# A minibinder against CasB

The target is the CRISPR system CASCADE complex protein CasB, from Acetobacteraceae.

Target sequence: MSLSPDAAAAWWHDLQGGEGGRRGKDRAALARLRRCARVAEAMQEPAAFDLFHRCGGRSEEDLPKVALVAAVLSHARENSAPQWVARAIGPESPDKPESARMKPLRFRRLMEAETPDELLTGFRRLLALTGGKANIRDLAWALFFWSEKTRITWTYRYWDAEAPHATAKETAA

Starting binder: MLTIEERARRLFRRYRRFLRRLYRRNGKPPDFSRDARILVRAERSYTDDPRTAAVYDEVLDLIDAEEAEAA

Predicted structure:
Amino acid sequence: MSLSPDAAAAWWHDLQGGEGGRRGKDRAALARLRRCARVAEAMQEPAAFDLFHRCGGRSEEDLPKVALVAAVLSHARENSAPQWVARAIGPESPDKPESARMKPLRFRRLMEAETPDELLTGFRRLLALTGGKANIRDLAWALFFWSEKTRITWTYRYWDAEAPHATAKETAA
Amino acid sequence: MLTIEERARRLFRRYRRFLRRLYRRNGKPPDFSRDARILVRAERSYTDDPRTAAVYDEVLDLIDAEEAEAA
Repeated sequence: MSLSPDAAAAWWHDLQGGEGGRRGKDRAALARLRRCARVAEAMQEPAAFDLFHRCGGRSEEDLPKVALVAAVLSHARENSAPQWVARAIGPESPDKPESARMKPLRFRRLMEAETPDELLTGFRRLLALTGGKANIRDLAWALFFWSEKTRITWTYRYWDAEAPHATAKETAA
Repeated sequence: MLTIEERARRLFRRYRRFLRRLYRRNGKPPDFSRDARILVRAERSYTDDPRTAAVYDEVLDLIDAEEAEAA
């Protein structure tokens, strides 16, 4: 059983007040998560541990990943599915790198993040650049499963490029 | 000027209160030993300070002792 990005999106919606009167309308929890500068601080937040259980967390290796997601998502104010987060911050075209909301050097530095704290810092900055708008499920997925494959996928999306193994465009065949 | 043991006991009581509050909100009985170990081990992995690491190690011993008493 792996961590569930769908559960993280549902958890985020609950916290934004999309349901009446439950734990999801917890403005204090959001404020506390938003103040976390380190993942270790987020691991001590009840809302993050609630996410841990809801998304299928099972081990001490899962808890930092879940706490990271909780802290990052607390900075998101609007779900902007279905657009990929990496596409939303990327340039209009490869010829116009200056048009990107996150300039290529900053994006490269984000892709070089290795530790949960580096990811927290980098993704908080990403959300500042988007005004808190992001595809919540996409963001949770990327952070739960941060890997070389994820970095490659995000890089292709950022540049609006086809993946190397993608099939040729539709042709008369 | 708290000893490692005193810091560990305070932290252990803090974790107990935290987990009980969480489970009360969710309506489930606590699986204290399991969740406490997960939390302690995760937090231990994030400290560079050997004295703080020793506090977490002592908390793990306190969790073990409490579980053994309940058996």

All structures and binding effects described here are computed, not measured.

## The first helix and target Phe49

Swap in leucine 19 to phenylalanine and leucine 22 to isoleucine, and the binder is predicted to end up much stronger. Both lie in its first helix. Phe19 rests against target Phe49, as the leucine does, while Ile22 keeps Phe49 and trades target Asp50 for Pro46. Binder Leu39 also gains contact with target Met43. Ring-to-ring packing may help, though the replacements share the credit. This variant becomes the parent sequence.

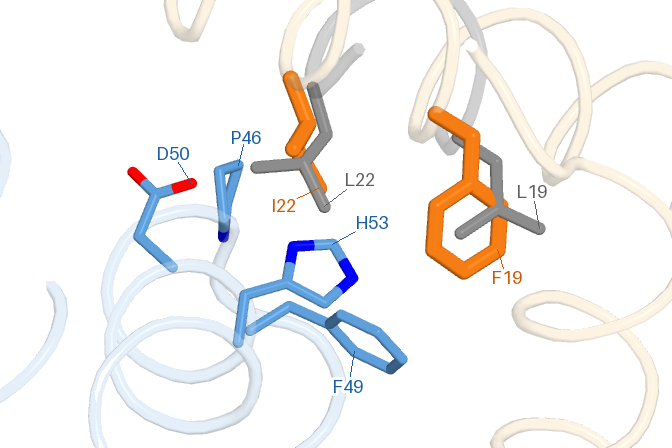
Leucine 19 to phenylalanine and leucine 22 to isoleucine, with old side chains gray, new ones orange, and target residues, including Pro46 and Phe49, blue. Each close-up shows one of several predicted models, with close polar atoms joined by dashes; the text counts only contacts that most of the models share.

## The target's Met43 patch and polar rim

Owing to tyrosine 23 to phenylalanine, isoleucine 38 to methionine and leucine 39 to asparagine, the modelled complex weakens sharply. In the parent, Tyr23 only grazes target His53, but second-helix Ile38 and Leu39 together cover target Met43, Phe52, Ser59 and Leu63. The variant has no reliable placement; a polar asparagine on this greasy surface is a plausible cause.

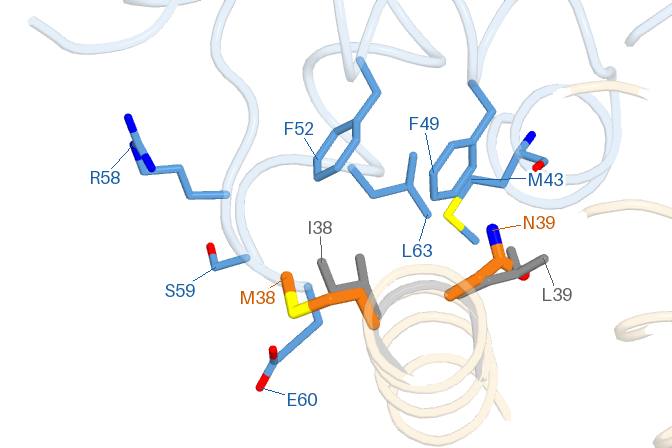
Isoleucine 38 to methionine and leucine 39 to asparagine, laid onto the parent's pose near target Met43, Phe52 and Leu63.

The predicted grip of the variant with asparagine 26 to aspartate and arginine 41 to phenylalanine loosens greatly. The parent's Asn26 hydrogen-bonds to target Asp50, and its Arg41 lies against target Glu60. No dependable pose remains, perhaps because one replacement brings like charges together and the other removes a positive charge beside an acid.

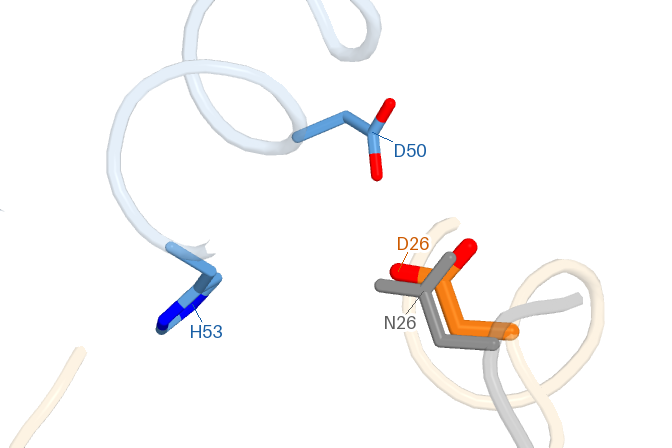
Asparagine 26 to aspartate, with target Asp50 and His53.

Should tyrosine 46 to valine be made, recognition of the target is expected to deteriorate. The tyrosine, in the binder's second helix, covers target Ala40, Met43 and Pro64. Valine only brushes the first two and appears too short to fill the site.

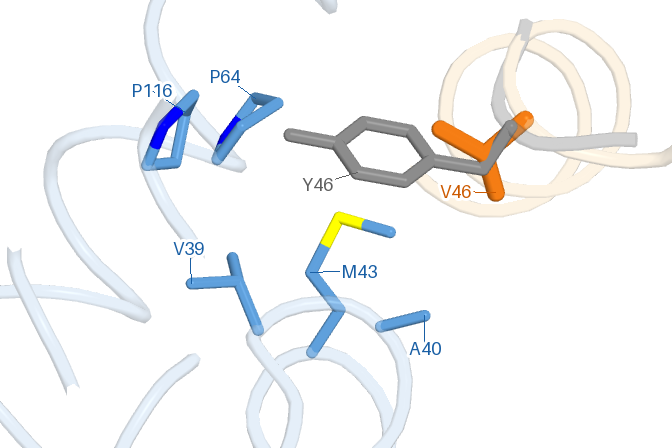
Tyrosine 46 to valine, with target Ala40, Met43 and Pro64.

The reading on asparagine 26 to histidine with tyrosine 46 to tryptophan is a probable large loss in affinity. Binder His26 gives up the hydrogen bond to target Asp50, whereas Trp46 keeps the tyrosine's partners and adds target Val39 and Pro116. Either the broader packing fails to repay the lost bond, or the larger ring is itself unfavorable.

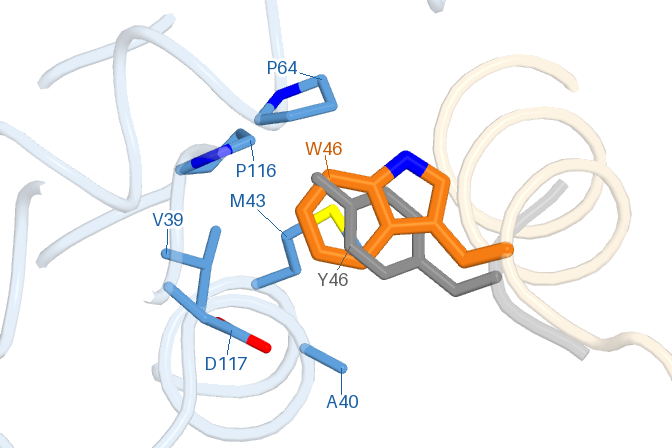
Tyrosine 46 to tryptophan, with target Val39, Met43, Pro64 and Pro116.

Introduce arginine 34 to leucine, leucine 39 to methionine and alanine 42 to leucine, and the binder is predicted to become far weaker. In the parent's second helix, Arg34 skims target Gly57 and Arg58, while Ala42 nestles against target Met43, Glu60 and Leu63, sharing Met43 and Leu63 with binder Leu39. The variant cannot be positioned reliably, possibly because a leucine crowds the alanine's space.

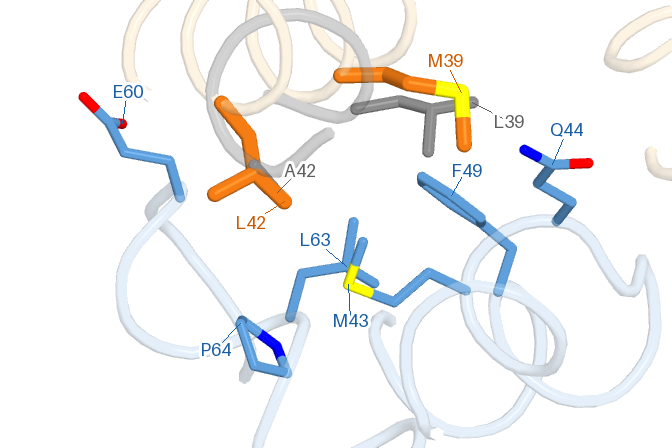
Leucine 39 to methionine and alanine 42 to leucine, with target Met43, Glu60 and Leu63.

With leucine 39 to glutamate and alanine 42 to glutamine, the computed complex weakens severely. Both original side chains touch target Met43 and Leu63, and the variant has no settled binding mode. Burying charge and polar bulk on that hydrophobic patch is likely costly.

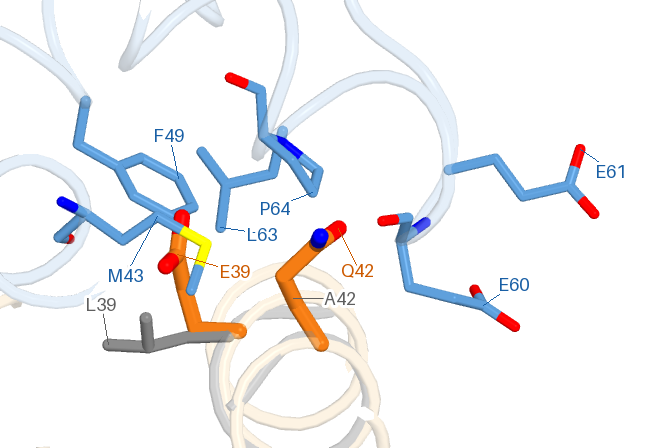
Leucine 39 to glutamate and alanine 42 to glutamine, laid onto the parent's pose near target Met43, Glu60 and Leu63.

## Around target Phe49 and His53

The modelled hold of the variant carrying phenylalanine 19 to tyrosine and lysine 28 to leucine loosens drastically. The parent's Lys28 sits in a loop without lasting target contact, while its Phe19 meets target Phe49. The variant's placement is uncertain; the added hydroxyl may fit poorly in nonpolar surroundings.

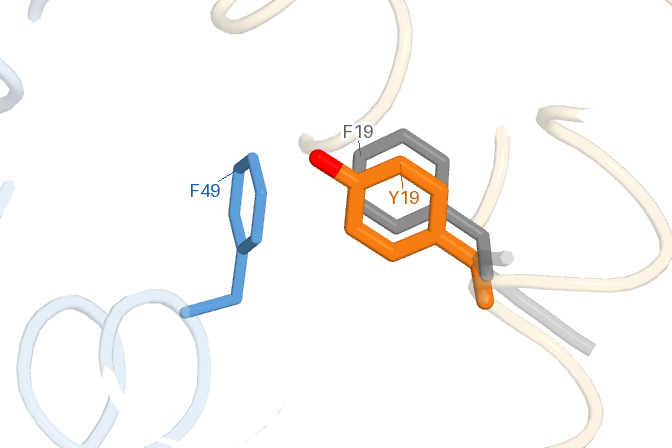
Phenylalanine 19 to tyrosine, with target Phe49.

Should arginine 34 to asparagine and aspartate 35 to tyrosine be made, predicted recognition deteriorates greatly. Binder Arg34 is peripheral, but Asp35 lies against target Phe49 and hydrogen-bonds to His53. No trustworthy pose emerges, perhaps because a bulky ring cannot stand in for the short carboxylate.

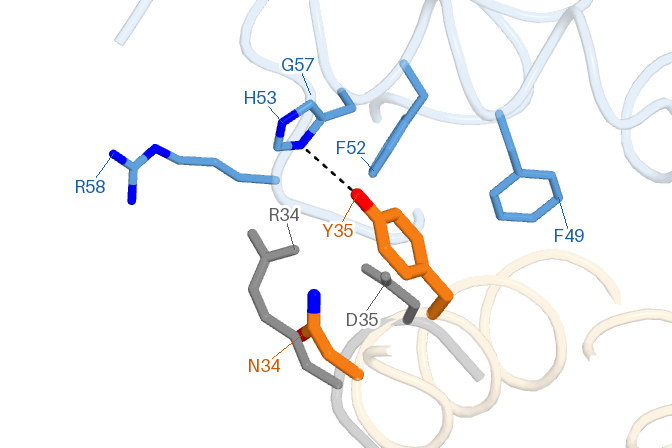
Arginine 34 to asparagine and aspartate 35 to tyrosine, with target Phe49, His53 and Arg58.

For isoleucine 22 to methionine with leucine 39 to glutamine, the forecast is a steep loss in affinity. Binder Met22 keeps target Phe49 but exchanges Pro46 for His53. Gln39 touches target Phe49 and Leu63 and replaces packing on Met43 with a hydrogen bond to its backbone. Binder Phe18 loses its packing on target Gln44, and Glu43 its hydrogen bond there. The new bond seems a poor exchange.

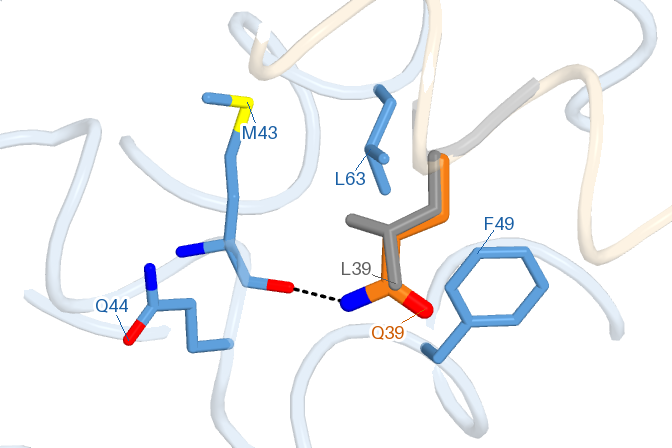
Leucine 39 to glutamine, with target Met43, Gln44, Phe49 and Leu63.

Swap in phenylalanine 19 to isoleucine alone, and the binder is expected to end up much weaker. Ile19 does not hold contact with target Phe49, and binder Leu39 comes away from target Met43 and Leu63. Since leucine also reaches Phe49, isoleucine's branching near the backbone may be at fault, with effects that spread to the second helix.

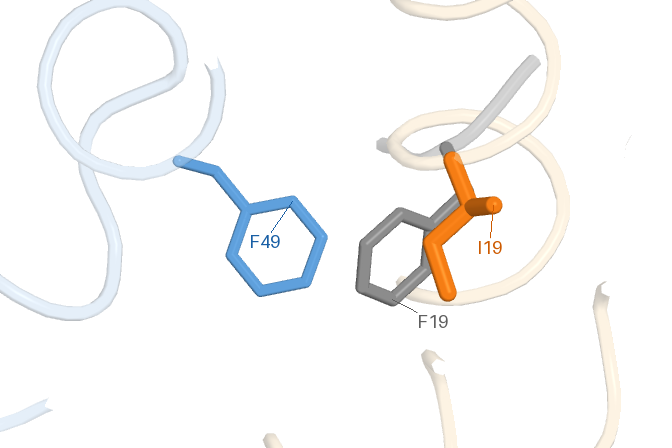
Phenylalanine 19 to isoleucine, with target Phe49.

## Target Gln44 and its neighbors

Owing to phenylalanine 19 to leucine, arginine 21 to proline and glutamate 43 to lysine, the predicted complex weakens. Binder Leu19 still meets target Phe49, while Pro21 loses the arginine's faint touch on target Pro46. Lys43 retains the hydrogen bond to target Gln44 and adds one to the Ala40 backbone. The contacts explain little, though proline may strain the first helix.

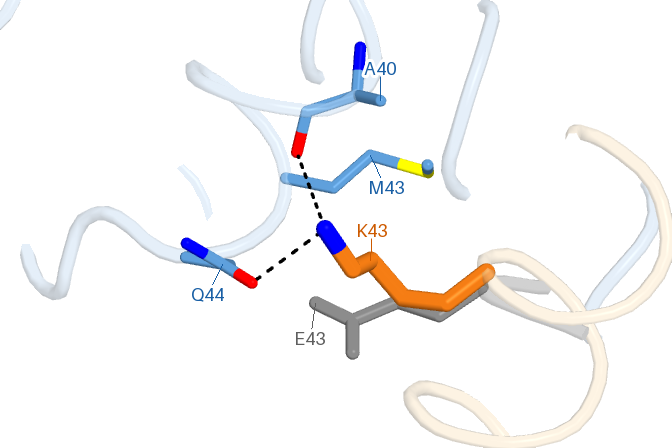
Glutamate 43 to lysine, with target Ala40, Met43 and Gln44.

The computed grip of the variant with phenylalanine 18 to alanine, phenylalanine 19 to threonine and arginine 21 to asparagine loosens dramatically. The parent's Phe18 spans target Gln44, Glu45, Pro46 and Phe49, with Phe19 also on Phe49. Removing both rings probably strips the first helix of its main packing, and no credible pose remains.

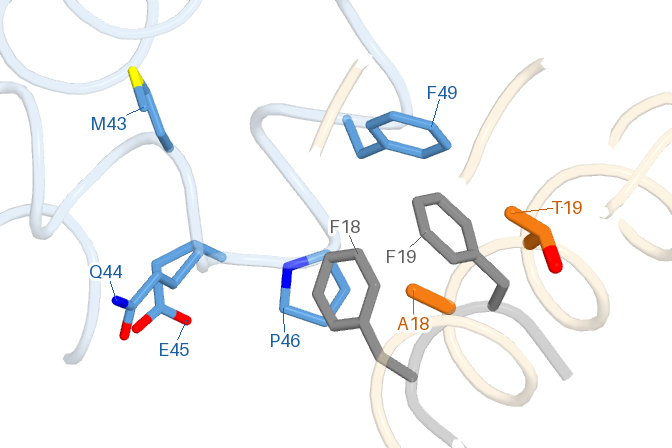
Phenylalanine 18 to alanine and phenylalanine 19 to threonine, with target Gln44, Pro46 and Phe49.

If leucine 39 to isoleucine and glutamate 43 to glutamine are made, recognition is predicted to deteriorate. Binder Ile39 keeps target Leu63 but loses Met43. Gln43 packs against target Met43 and Gln44, its hydrogen bond moving from Gln44 to the Ala40 backbone. Binder Arg34 and Ile38 gain contacts along target Gly57 to Glu60, apparently without making up for these shifts.

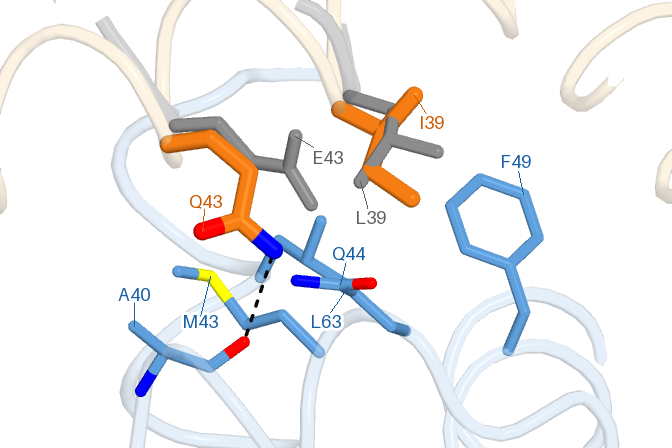
Leucine 39 to isoleucine and glutamate 43 to glutamine, with target Ala40, Met43, Gln44 and Leu63.

The assessment of glutamate 43 to methionine is a probable large gain in affinity. The new second-helix side chain gives up the hydrogen bond to target Gln44 but packs across target Ala40, Met43 and Gln44. Binder Arg14 and Tyr15 now hydrogen-bond to Gln44 instead. As lysine and glutamine at this position appear only in variants that fare worse, nonpolar cover seems to suit it. This variant becomes the parent sequence.

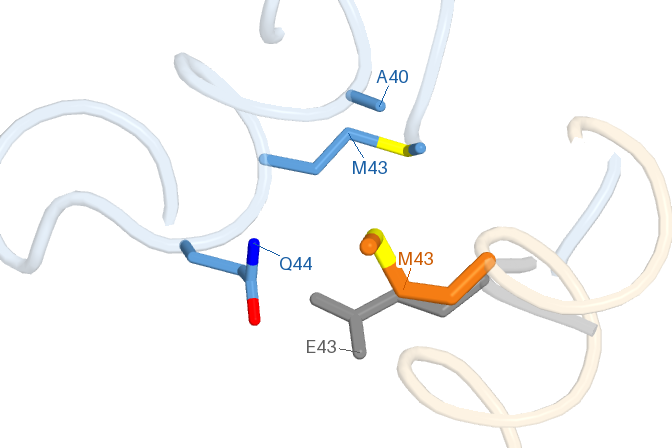
Glutamate 43 to methionine, with target Ala40, Met43 and Gln44.

## Both helices and the connecting loop

Put in aspartate 35 to leucine and leucine 39 to phenylalanine, and the binder is predicted to come out far weaker. Binder Leu35 touches target Phe52 and His53 but cannot hydrogen-bond to the histidine. Phe39 adds target Gln44 and Phe49 to the leucine's partners, yet binder Arg14 and Tyr15 lose their bonds to Gln44. Extra hydrophobic bulk appears to cost useful polar contacts.

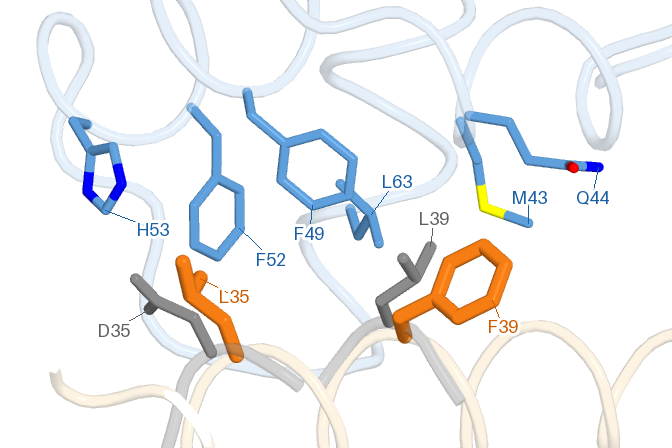
Aspartate 35 to leucine and leucine 39 to phenylalanine, with target Gln44, Phe49 and His53.

With arginine 14 to threonine, isoleucine 22 to lysine and aspartate 35 to histidine, the modelled complex weakens greatly. Binder Thr14 no longer reaches target Gln44, and Lys22 leaves Phe49, only grazing Pro46. His35 preserves the bond to target His53. Binder Tyr23 settles onto target Pro46, Phe49 and Asp50, while Asn26 loses its bond to Asp50. A charge at hydrophobic position 22 may be responsible.

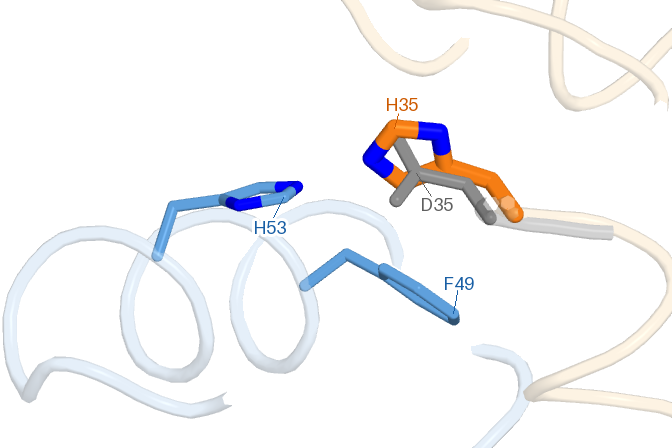
Aspartate 35 to histidine, with target Phe49 and His53.

The predicted grip of the variant with phenylalanine 18 to methionine, isoleucine 22 to leucine and lysine 28 to leucine tightens. Binder Met18 keeps target Gln44, Pro46 and Phe49 but drops Glu45, Leu22 adds Asp50, and Leu28 brushes His53. Binder Arg25 forms a salt bridge with target Asp26 and a backbone hydrogen bond to target Arg23, despite their like charges. These gains may outweigh the contacts lost by binder Arg14 with Gln44 and by Ile38 with Ser59 and Leu63. No single replacement can be credited, and all three are kept.

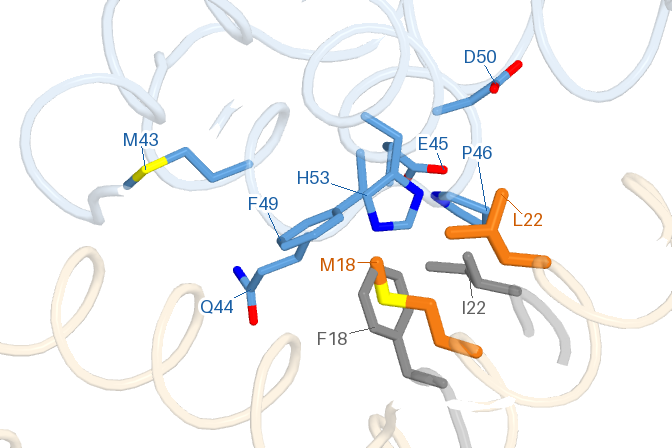
Phenylalanine 18 to methionine and isoleucine 22 to leucine, with target Gln44, Pro46, Phe49 and Asp50.

## What CasB asks of a binder

That last variant is the best overall, with a confidently modelled interface and far stronger predicted binding than the starting design.

Final binder: MLTIEERARRLFRRYRRMFRRLYRRNGLPPDFSRDARILVRAMRSYTDDPRTAAVYDEVLDLIDAEEAEAA

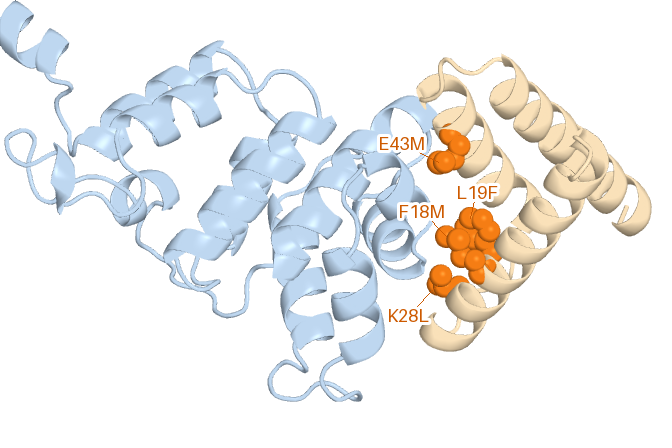
The whole final complex, with the target pale blue, the binder pale orange and side chains that differ from the start as orange spheres.

The predictions favor hydrophobic cover from both helices. Over target Pro46 and Phe49, the binder does best with phenylalanine at 19, methionine or phenylalanine at 18, and leucine or isoleucine at 22. Around target Met43, Leu63 and Pro64, they favor leucine at 39, a small alanine at 42, methionine at 43 and tyrosine at 46, with Ile38 alongside on target Phe52.

Polar partners complete the rim: binder Tyr15 with target Gln44, Arg25 with Asp26, Asn26 with Asp50, Asp35 with His53, and Arg41 with Glu60.

The clearest things to avoid are isoleucine at 19 and valine at 46, each tested alone. Combined replacements also caution against polar groups at 22 or 39, bulk at 42, and surrendering the hydrogen bonds at 26 and 35, even in return for broader packing.